Student: The target is a mitochondrial-like aspartate aminotransferase from a deuterostome, possibly just one domain of it. The site mixes greasy side chains with charged ones and with backbone that needs hydrogen-bond partners. How does a nanobody cover the first without stranding the others?

Target: MYSNPPLNGARIASIILNTPDLRKEWLVEVKGMADRIIGMRTQLVSNLKKEGSSHNWQHITDQIGMFCFTGLKPEQVERLTKEFSIYMTKDGRISMAGVTSGNVGYLAHAIHQVTK

Starting nanobody: QVQLQESGGGLVQAGGSLRLSCAASGNSFRGYEMGWYRQAPGKERELVASIYSYDLTNYADSVKGRFTISRDNAKNTVYLQMNSLKPEDTAVYYCAAFLPILDDDGRLSFLAEEYWGQGTQVTVSS

Predicted starting complex, target first:
Amino acid sequence: MYSNPPLNGARIASIILNTPDLRKEWLVEVKGMADRIIGMRTQLVSNLKKEGSSHNWQHITDQIGMFCFTGLKPEQVERLTKEFSIYMTKDGRISMAGVTSGNVGYLAHAIHQVTK
Amino acid sequence: QVQLQESGGGLVQAGGSLRLSCAASGNSFRGYEMGWYRQAPGKERELVASIYSYDLTNYADSVKGRFTISRDNAKNTVYLQMNSLKPEDTAVYYCAAFLPILDDDGRLSFLAEEYWGQGTQVTVSS
Repeated sequence: MYSNPPLNGARIASIILNTPDLRKEWLVEVKGMADRIIGMRTQLVSNLKKEGSSHNWQHITDQIGMFCFTGLKPEQVERLTKEFSIYMTKDGRISMAGVTSGNVGYLAHAIHQVTK
Repeated sequence: QVQLQESGGGLVQAGGSLRLSCAASGNSFRGYEMGWYRQAPGKERELVASIYSYDLTNYADSVKGRFTISRDNAKNTVYLQMNSLKPEDTAVYYCAAFLPILDDDGRLSFLAEEYWGQGTQVTVSS
């Protein structure tokens, strides 16, 4: 079981991405990531339906590639950041590389809360 | 790190064709999602086409059937073939590359590392 103390504040991500050998090794897994991204798009839409969303999210599964164009408005994105600590681009794009089975439920819940 | 250089823009008559090229340097393209965005005067920048590994592509509805994005990993180059050009295609076209990043916890972020080219002008006269 993993528990990372919040007091640390360390910027571990920038060290890994700026270390060429670690970055290269991560990028070799690209094919596996592409397959997972397809699965995570499906899971996100499924979870939005389970939350009771009345919106059409078919565009999420119709799109392909790393970025998901969610259709969220800037003010909704701002609420995701402030209320749920979810950080995406201001124009509502998220990297599906960051969506996992462990966080897709929380992401769907948050999106439903700012769109309902 | 990654540097992007666009070429192939210019002036063309409606109905004509152009091929844009975007050469990347610095690192392998292997993990990047590459794309073309455009910005017409007075408008926001918009996605035109993108390509990810294994030829996964996405196109704006306004260009489907007319534009084709392709990638040559050996040359670290992305192309946008633009056919049947219309005056409304007039814009500055930007190449972009996106790479996944890790957050503070070592997990993949919902944000990505973004690289943008300087842009190349495409003008379609009627």

Tutor: Every structure and outcome here comes from computation, not measurement. Numbering is sequential along each chain, with no antibody scheme, and substitutions are always in the binder. At the start, the binder's CDR3 loop makes most of the contacts. Its Phe110 lies against the target's Ile86, Ile94, Val99 and Leu107 and shares a backbone hydrogen bond with Ser95, while its Glu113 and Glu114 form salt bridges with the target's Arg23 and Arg93.

Student: If we introduce T57I and D103I, should we expect the binder to improve?

Tutor: No, expect a decline. The binder's Thr57 in CDR2 only grazes the target's Ile64, and its Asp103 in CDR3 has no lasting contact. With both made isoleucine, no reliable pose emerges, which such marginal contacts cannot explain. We keep the starting design.

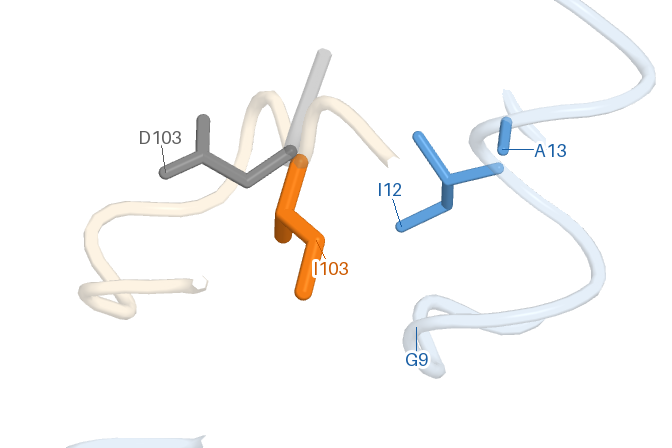
D103I near the target's Gly9, Ile12 and Ala13, with the old side chain gray, the new one orange and target residues blue. The close-ups each come from a single predicted structure, whose polar contacts are dashed; a bond that most other predictions lack is treated as absent in the text.

Student: Should the variant with Y52V and L108Y bind worse than our working design?

Tutor: No, it should bind better. In CDR3, the binder's Leu108 rests on the target's Ala97. Tyrosine also reaches Trp26, Glu29 and Met33 and hydrogen bonds to Glu29, so its ring and hydroxyl plausibly suit this partly greasy, partly charged helix. In CDR2, valine keeps the old tyrosine's contact with the target's Val30 but gives up Met66. The pose shifts, and the binder's Gly31 backbone gains a hydrogen bond to the target's Trp26. Neither substitution can take sole credit, and both enter the working design.

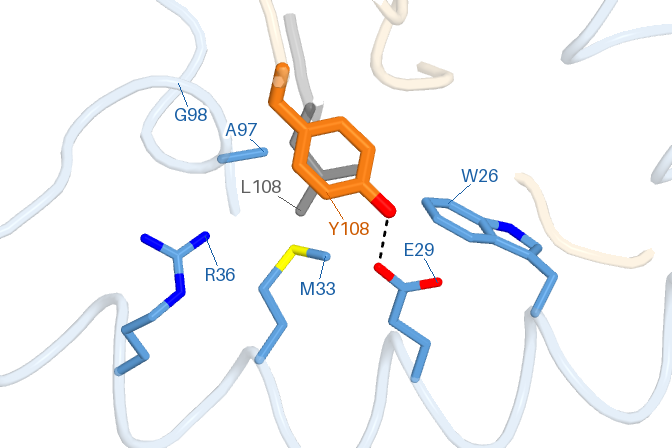
L108Y among the target's Trp26, Glu29, Met33 and Ala97.

Student: What is the verdict on S50N, N58D and L111F: tighter, looser or the same?

Tutor: Much looser, by prediction, with no dependable pose. The binder's Ser50 brushes the target's Gly65, its Asn58 lies on Ile64, and its Leu111 on Tyr87 and Met88. A charge beside isoleucine or a bulky ring replacing leucine could each be costly, but we cannot separate them.

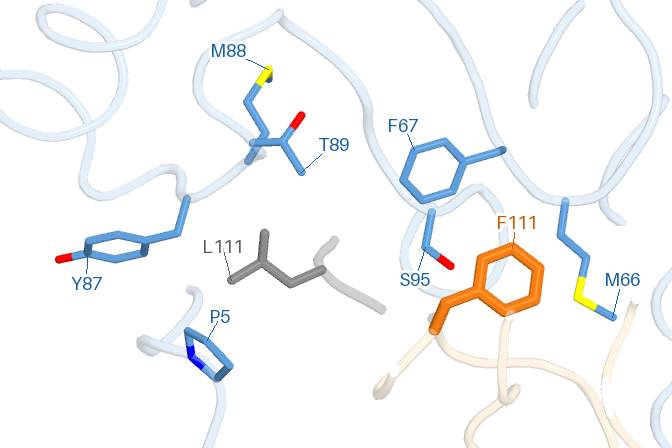
L111F, overlaid on the earlier pose, near the target's Tyr87, Met88 and Thr89.

Student: How do R30L, V52S and L111I affect recognition of the target?

Tutor: Predicted recognition suffers badly, and the variant finds no convincing placement. Replacing the binder's Arg30 in CDR1 removes a like charge near the target's Arg23, which sounds helpful. But serine puts a polar group where valine meets the target's Val30, and isoleucine changes the shape presented to Tyr87 and Met88. Either might outweigh that relief.

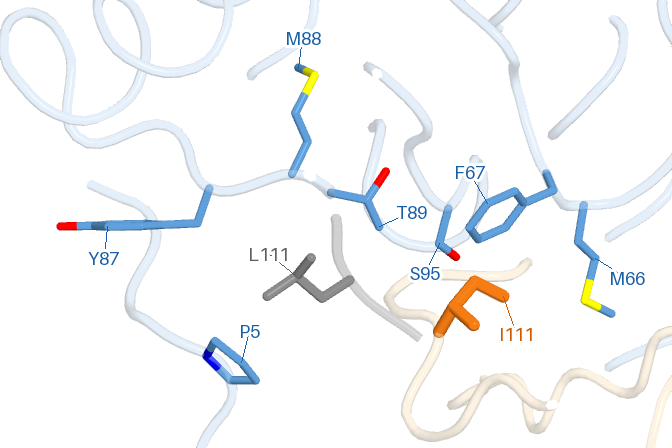
L111I, overlaid on the earlier pose, near the target's Tyr87, Met88 and Thr89.

Student: Do F98Y and S109L confer improved recognition?

Tutor: No, it is predicted to worsen greatly. In CDR3, the binder's Phe98 sits against the target's Phe67, and its Ser109 skims Ser95 and Gly98. One substitution adds a hydroxyl and the other greasy bulk. The pair yields no trustworthy pose, so we cannot tell which is responsible.

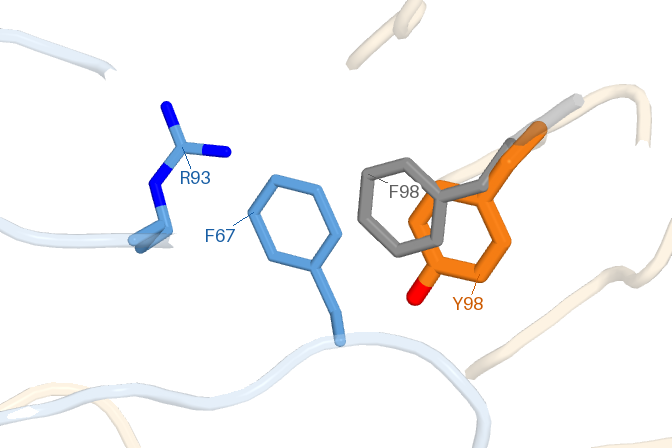
F98Y, overlaid on the earlier pose, beside the target's Phe67 and Arg93.

Student: Should we expect improvement from L99Y, L102D and D103G?

Tutor: No, expect a steep decline, with no settled pose. The binder's Leu99 fits against the target's Ala13, Leu17 and Trp26, where tyrosine may be too large. Its Leu102 and Asp103 hardly reach the target, near Pro6, though moving a charge and adding a flexible glycine could disturb CDR3 itself.

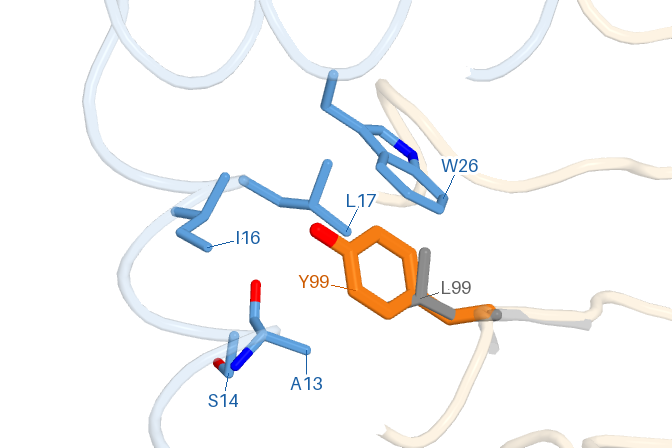
L99Y, overlaid on the earlier pose, near the target's Ala13, Leu17 and Trp26.

Student: Should the variant with F98I and P100I bind worse than the working design?

Tutor: Yes, it should bind far worse, and it has no reliable pose. The binder gives up the ring against the target's Phe67 and the proline against Trp26, Met66 and Ala97. Proline also restrains the backbone, so isoleucine may keep the greasiness while losing the loop's shape.

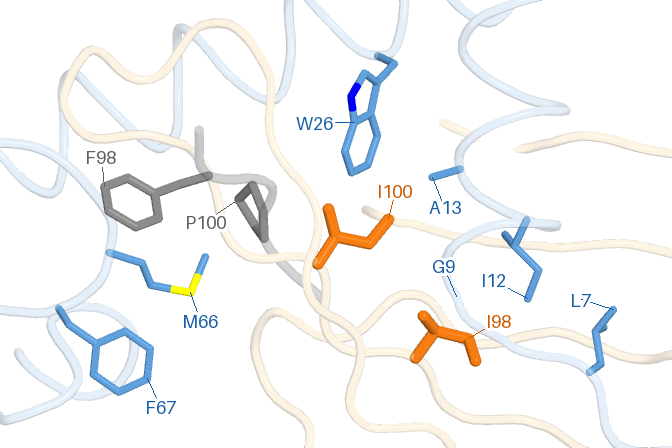
P100I and F98I near the target's Trp26, Met66 and Phe67.

Student: Tighter, looser or the same for S109T with F110Y?

Tutor: Much looser is the prediction, without a credible pose. The binder's Ser109 makes only glancing contact, but its Phe110 is surrounded by the target's Ile86, Ile94, Gly98, Val99, Asn103 and Leu107. I suspect that a hydroxyl fits poorly in that largely nonpolar pocket, though the pair does not prove it.

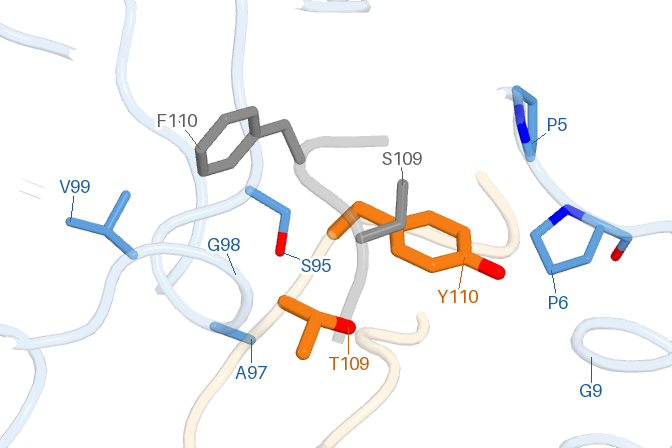
F110Y and S109T, overlaid on the earlier pose, near the target's Ser95, Gly98 and Val99.

Student: What do N27Q, S109T and A112M do to recognition?

Tutor: It looks essentially the same in the prediction. The binder's Thr109 makes a backbone hydrogen bond with the target's Gly98, and its Met112 packs against Phe67 and Ser95, which alanine only brushes. Its Gln27 loses a faint touch on the target's Asn18. Losses elsewhere, including the bond to the target's Trp26, may cancel the gains, and the working design stays. Threonine's being tolerated here points further toward F110Y in the previous variant.

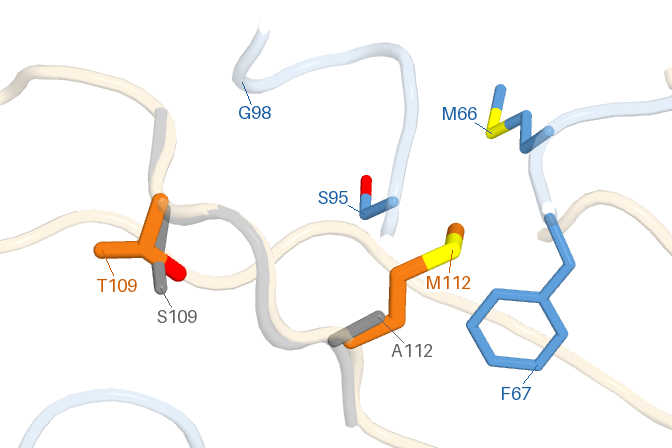
A112M and S109T near the target's Phe67, Ser95 and Gly98.

Student: Do R30V, F98L and L99M give better recognition?

Tutor: Yes, predicted recognition improves. The binder's Val30 packs against the target's Leu17, and the likely repulsion from Arg23 is gone. Its Leu98 reaches the target's Met66 as well as Phe67. Its Met99, however, makes lighter contact than leucine does, and hydrogen bonds to the target's Trp26 and Met66 disappear. Charge relief and new packing may outweigh those losses. All three substitutions carry forward.

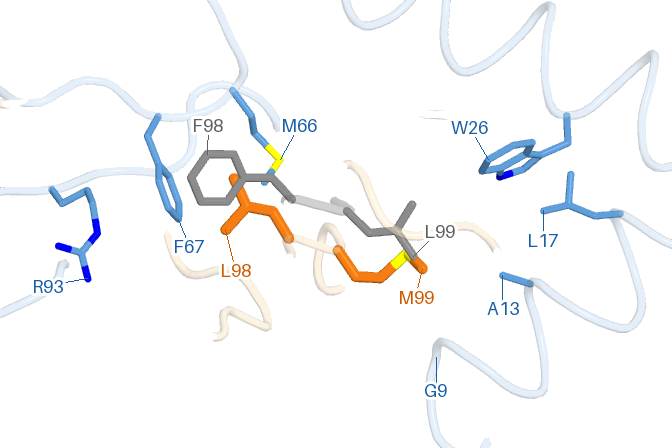
L99M and F98L near the target's Ala13, Leu17, Trp26, Met66 and Phe67.

Student: If we introduce Y32R, S53R and Y108W, should the binder improve?

Tutor: No, expect a large decline. The binder's Arg32 reaches the target's Leu17, its Trp108 adds Trp26 to the contacts with Met33 and Ala97, and its Arg53 just brushes Lys31, a like charge. But the pose shifts, and the binder's Leu47 leaves the target's Ile64 while Val52 and Leu56 leave the target's Val30. Local gains seem to come at the expense of the wider fit.

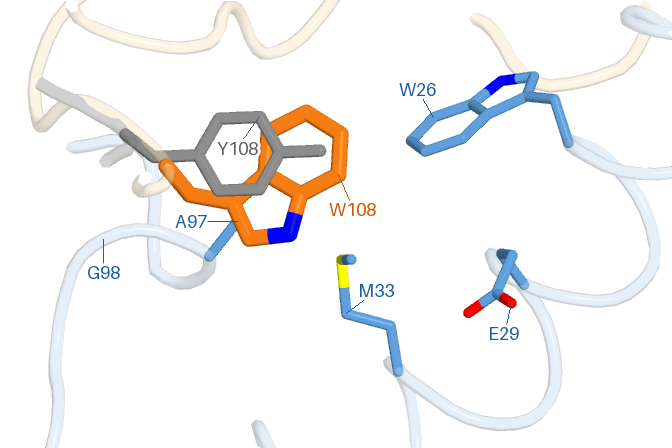
Y108W among the target's Trp26, Glu29, Met33 and Ala97.

Student: Should the L98Y variant bind worse than the working design?

Tutor: No, it should bind better. Tyrosine keeps leucine's contacts with the target's Met66 and Phe67 and adds a hydrogen bond to Ser95, suggesting that this spot suits a ring with a polar tip. The binder's Gly31 regains its bond to the target's Trp26, and its Tyr37 meets Phe67, although its Pro100 and Ala112 lose some packing. We keep L98Y. The earlier decline with tyrosine here may therefore reflect its partner S109L, or the different neighboring residues.

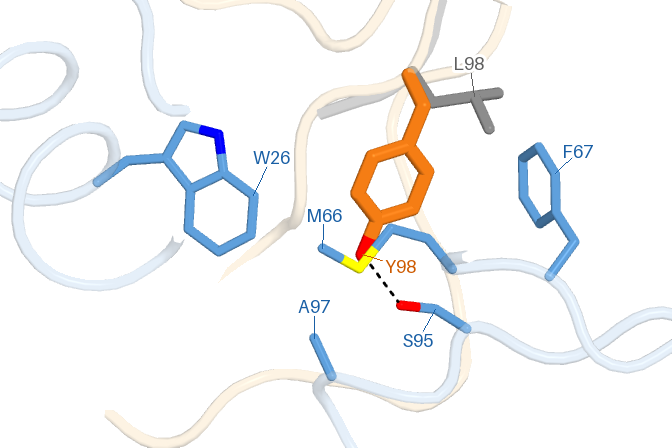
L98Y, with the old binder overlaid on the new pose, near the target's Met66, Phe67 and Ser95.

Student: Your verdict on V30G with S109L?

Tutor: Far looser, as modelled. The binder's positions 30 and 109 hardly touch the target before or after, so their own contacts explain little. The pose shifts, pulling the binder's framework residues Tyr37 and Arg45 off the target's Phe67 and Phe69 and breaking the bond to Trp26. Altered loop conformations may be the cause.

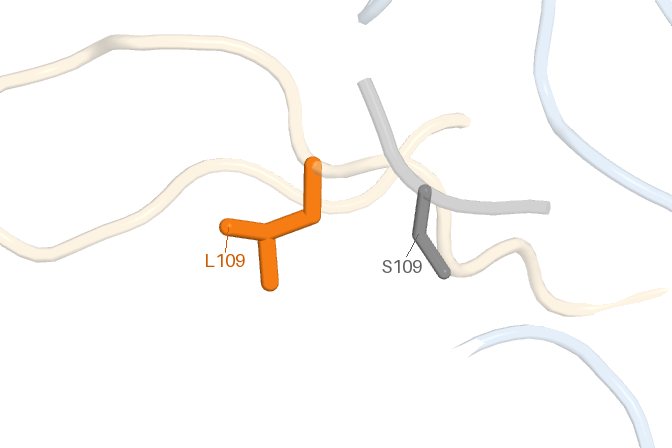
S109L, with the old binder overlaid on the new pose and no target residue close enough to draw.

Student: How does recognition respond to N58D, I101V and L111I?

Tutor: It is predicted to suffer greatly, yet the contacts scarcely change and do not explain why. The binder's Asp58 still grazes the target's Ile64, position 101 has no steady partner either way, and its Ile111 still lies on Tyr87 and Met88. Both N58D and L111I appear in earlier declines, but never alone.

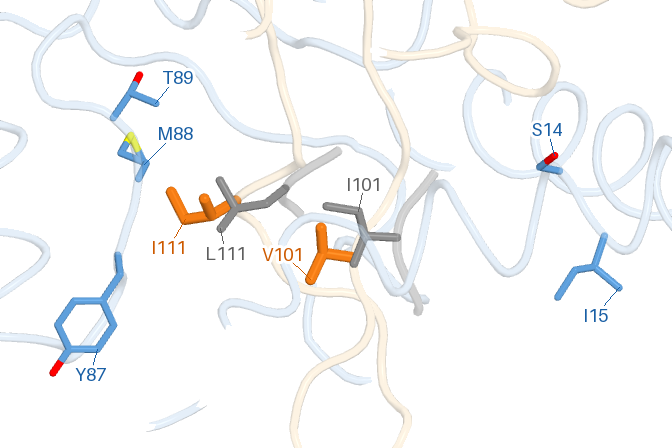
L111I and I101V near the target's Ser14, Ile15, Tyr87 and Met88.

Student: Does N58D with S109L improve recognition?

Tutor: No, predicted recognition falls sharply, and no clear pose remains. The binder's Asn58 lightly touches the target's Ile64 and Gly65, and its Ser109 lightly touches Ser95 and Gly98. Every variant carrying either substitution fares much worse, which makes both suspect without isolating either.

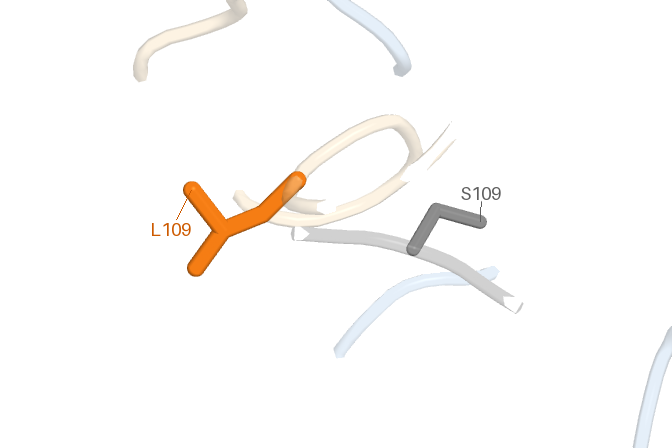
S109L, overlaid on the earlier pose, with no target residue close enough to draw.

Student: Should we expect Y98W to improve the binder?

Tutor: No, expect a large decline. Tryptophan still covers the target's Met66 and Phe67 but loses the hydrogen bond to Ser95. The pose shifts, and the framework contacts from the binder's Tyr37 and Arg45 go too. Since leucine works reasonably here without that bond, the larger ring's shape is probably part of the problem.

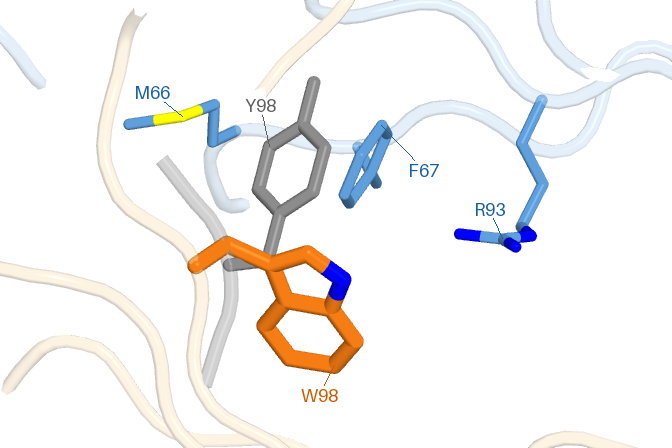
Y98W, with the old binder overlaid on the new pose, near the target's Met66, Phe67 and Arg93.

Student: Should N58G bind worse than the working design?

Tutor: Yes, it should bind worse. Like asparagine, glycine barely reaches the target's Ile64. But the pose moves, and despite some new contacts the binder loses Tyr98's bond to the target's Ser95 and Tyr37's packing on Phe67. The binder's Asn58 may help hold it in position.

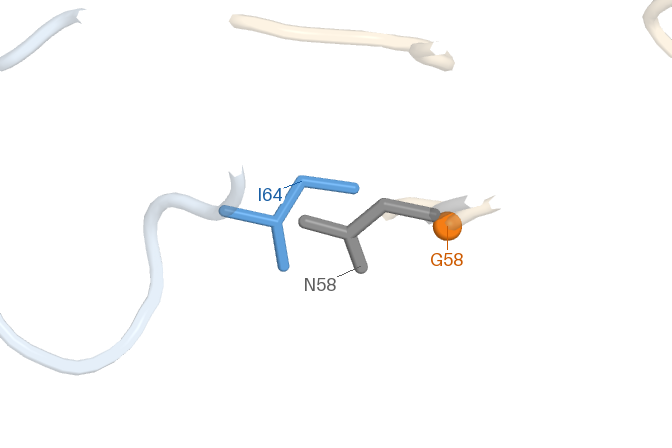
N58G, with the old binder overlaid on the new pose, beside the target's Ile64.

Student: And G31A: tighter, looser or the same?

Tutor: Looser, by prediction. The binder's Gly31 backbone bonds to the target's Trp26, whereas alanine has no steady contact. In the shifted pose, the binder's Tyr32 gains packing on the target's Val30, Met33 and Met66, but its Tyr37 and Arg45 contacts and Tyr98's bond to Ser95 vanish. Glycine may permit a backbone shape that alanine resists.

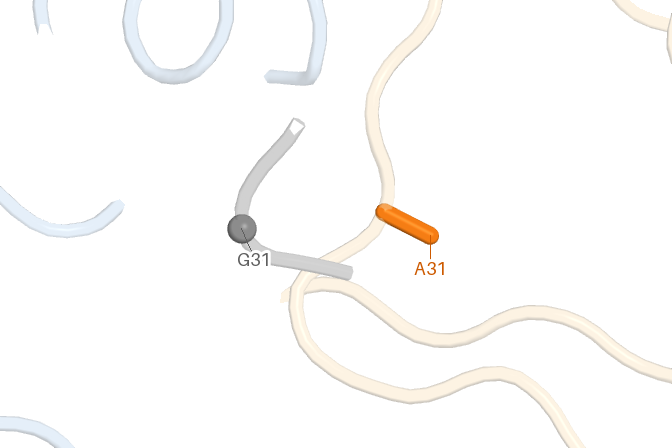
G31A, with the old binder overlaid on the new pose and no target residue close enough to draw.

Student: Which design comes out best overall?

Tutor: The one carrying R30V, Y52V, F98Y, L99M and L108Y. It is predicted to bind far better than the start, with moderate confidence in the modelled interface.

Final nanobody: QVQLQESGGGLVQAGGSLRLSCAASGNSFVGYEMGWYRQAPGKERELVASIVSYDLTNYADSVKGRFTISRDNAKNTVYLQMNSLKPEDTAVYYCAAYMPILDDDGRYSFLAEEYWGQGTQVTVSS

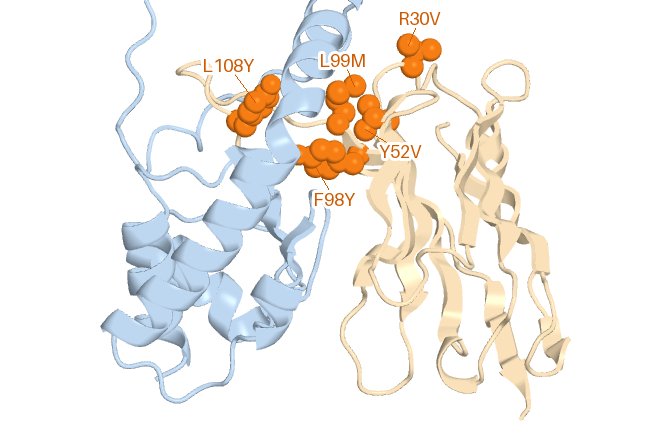
The whole final complex, with the target pale blue, the binder pale orange and side chains that differ from the start as orange spheres.

Student: So what does this target want from a binder?

Tutor: The predictions favor a largely hydrophobic CDR3 with well-placed polar groups. The binder's Phe110 fills the target's Ile86 and Ile94 pocket, its Leu111 covers Tyr87 and Met88, and its Met99 and Pro100 meet Trp26. Tyrosine at binder position 98, the only gain traced to a single substitution, packs on the target's Met66 and Phe67 and bonds to Ser95. Tyrosine at 108 likewise combines packing with a bond to the target's Glu29. Around these, the binder's Glu114 pairs with the target's Arg93, and its framework Tyr37 and Trp116 cover Phe67 and Phe69.

The predictions also favor keeping the binder's Gly31 and Asn58 and avoiding tryptophan at 98. Less firmly, because these changes come in groups, they favor valine over arginine at binder position 30, near the target's Arg23, and argue against aspartate at 58, leucine at 109, and replacing Phe110 or Leu111.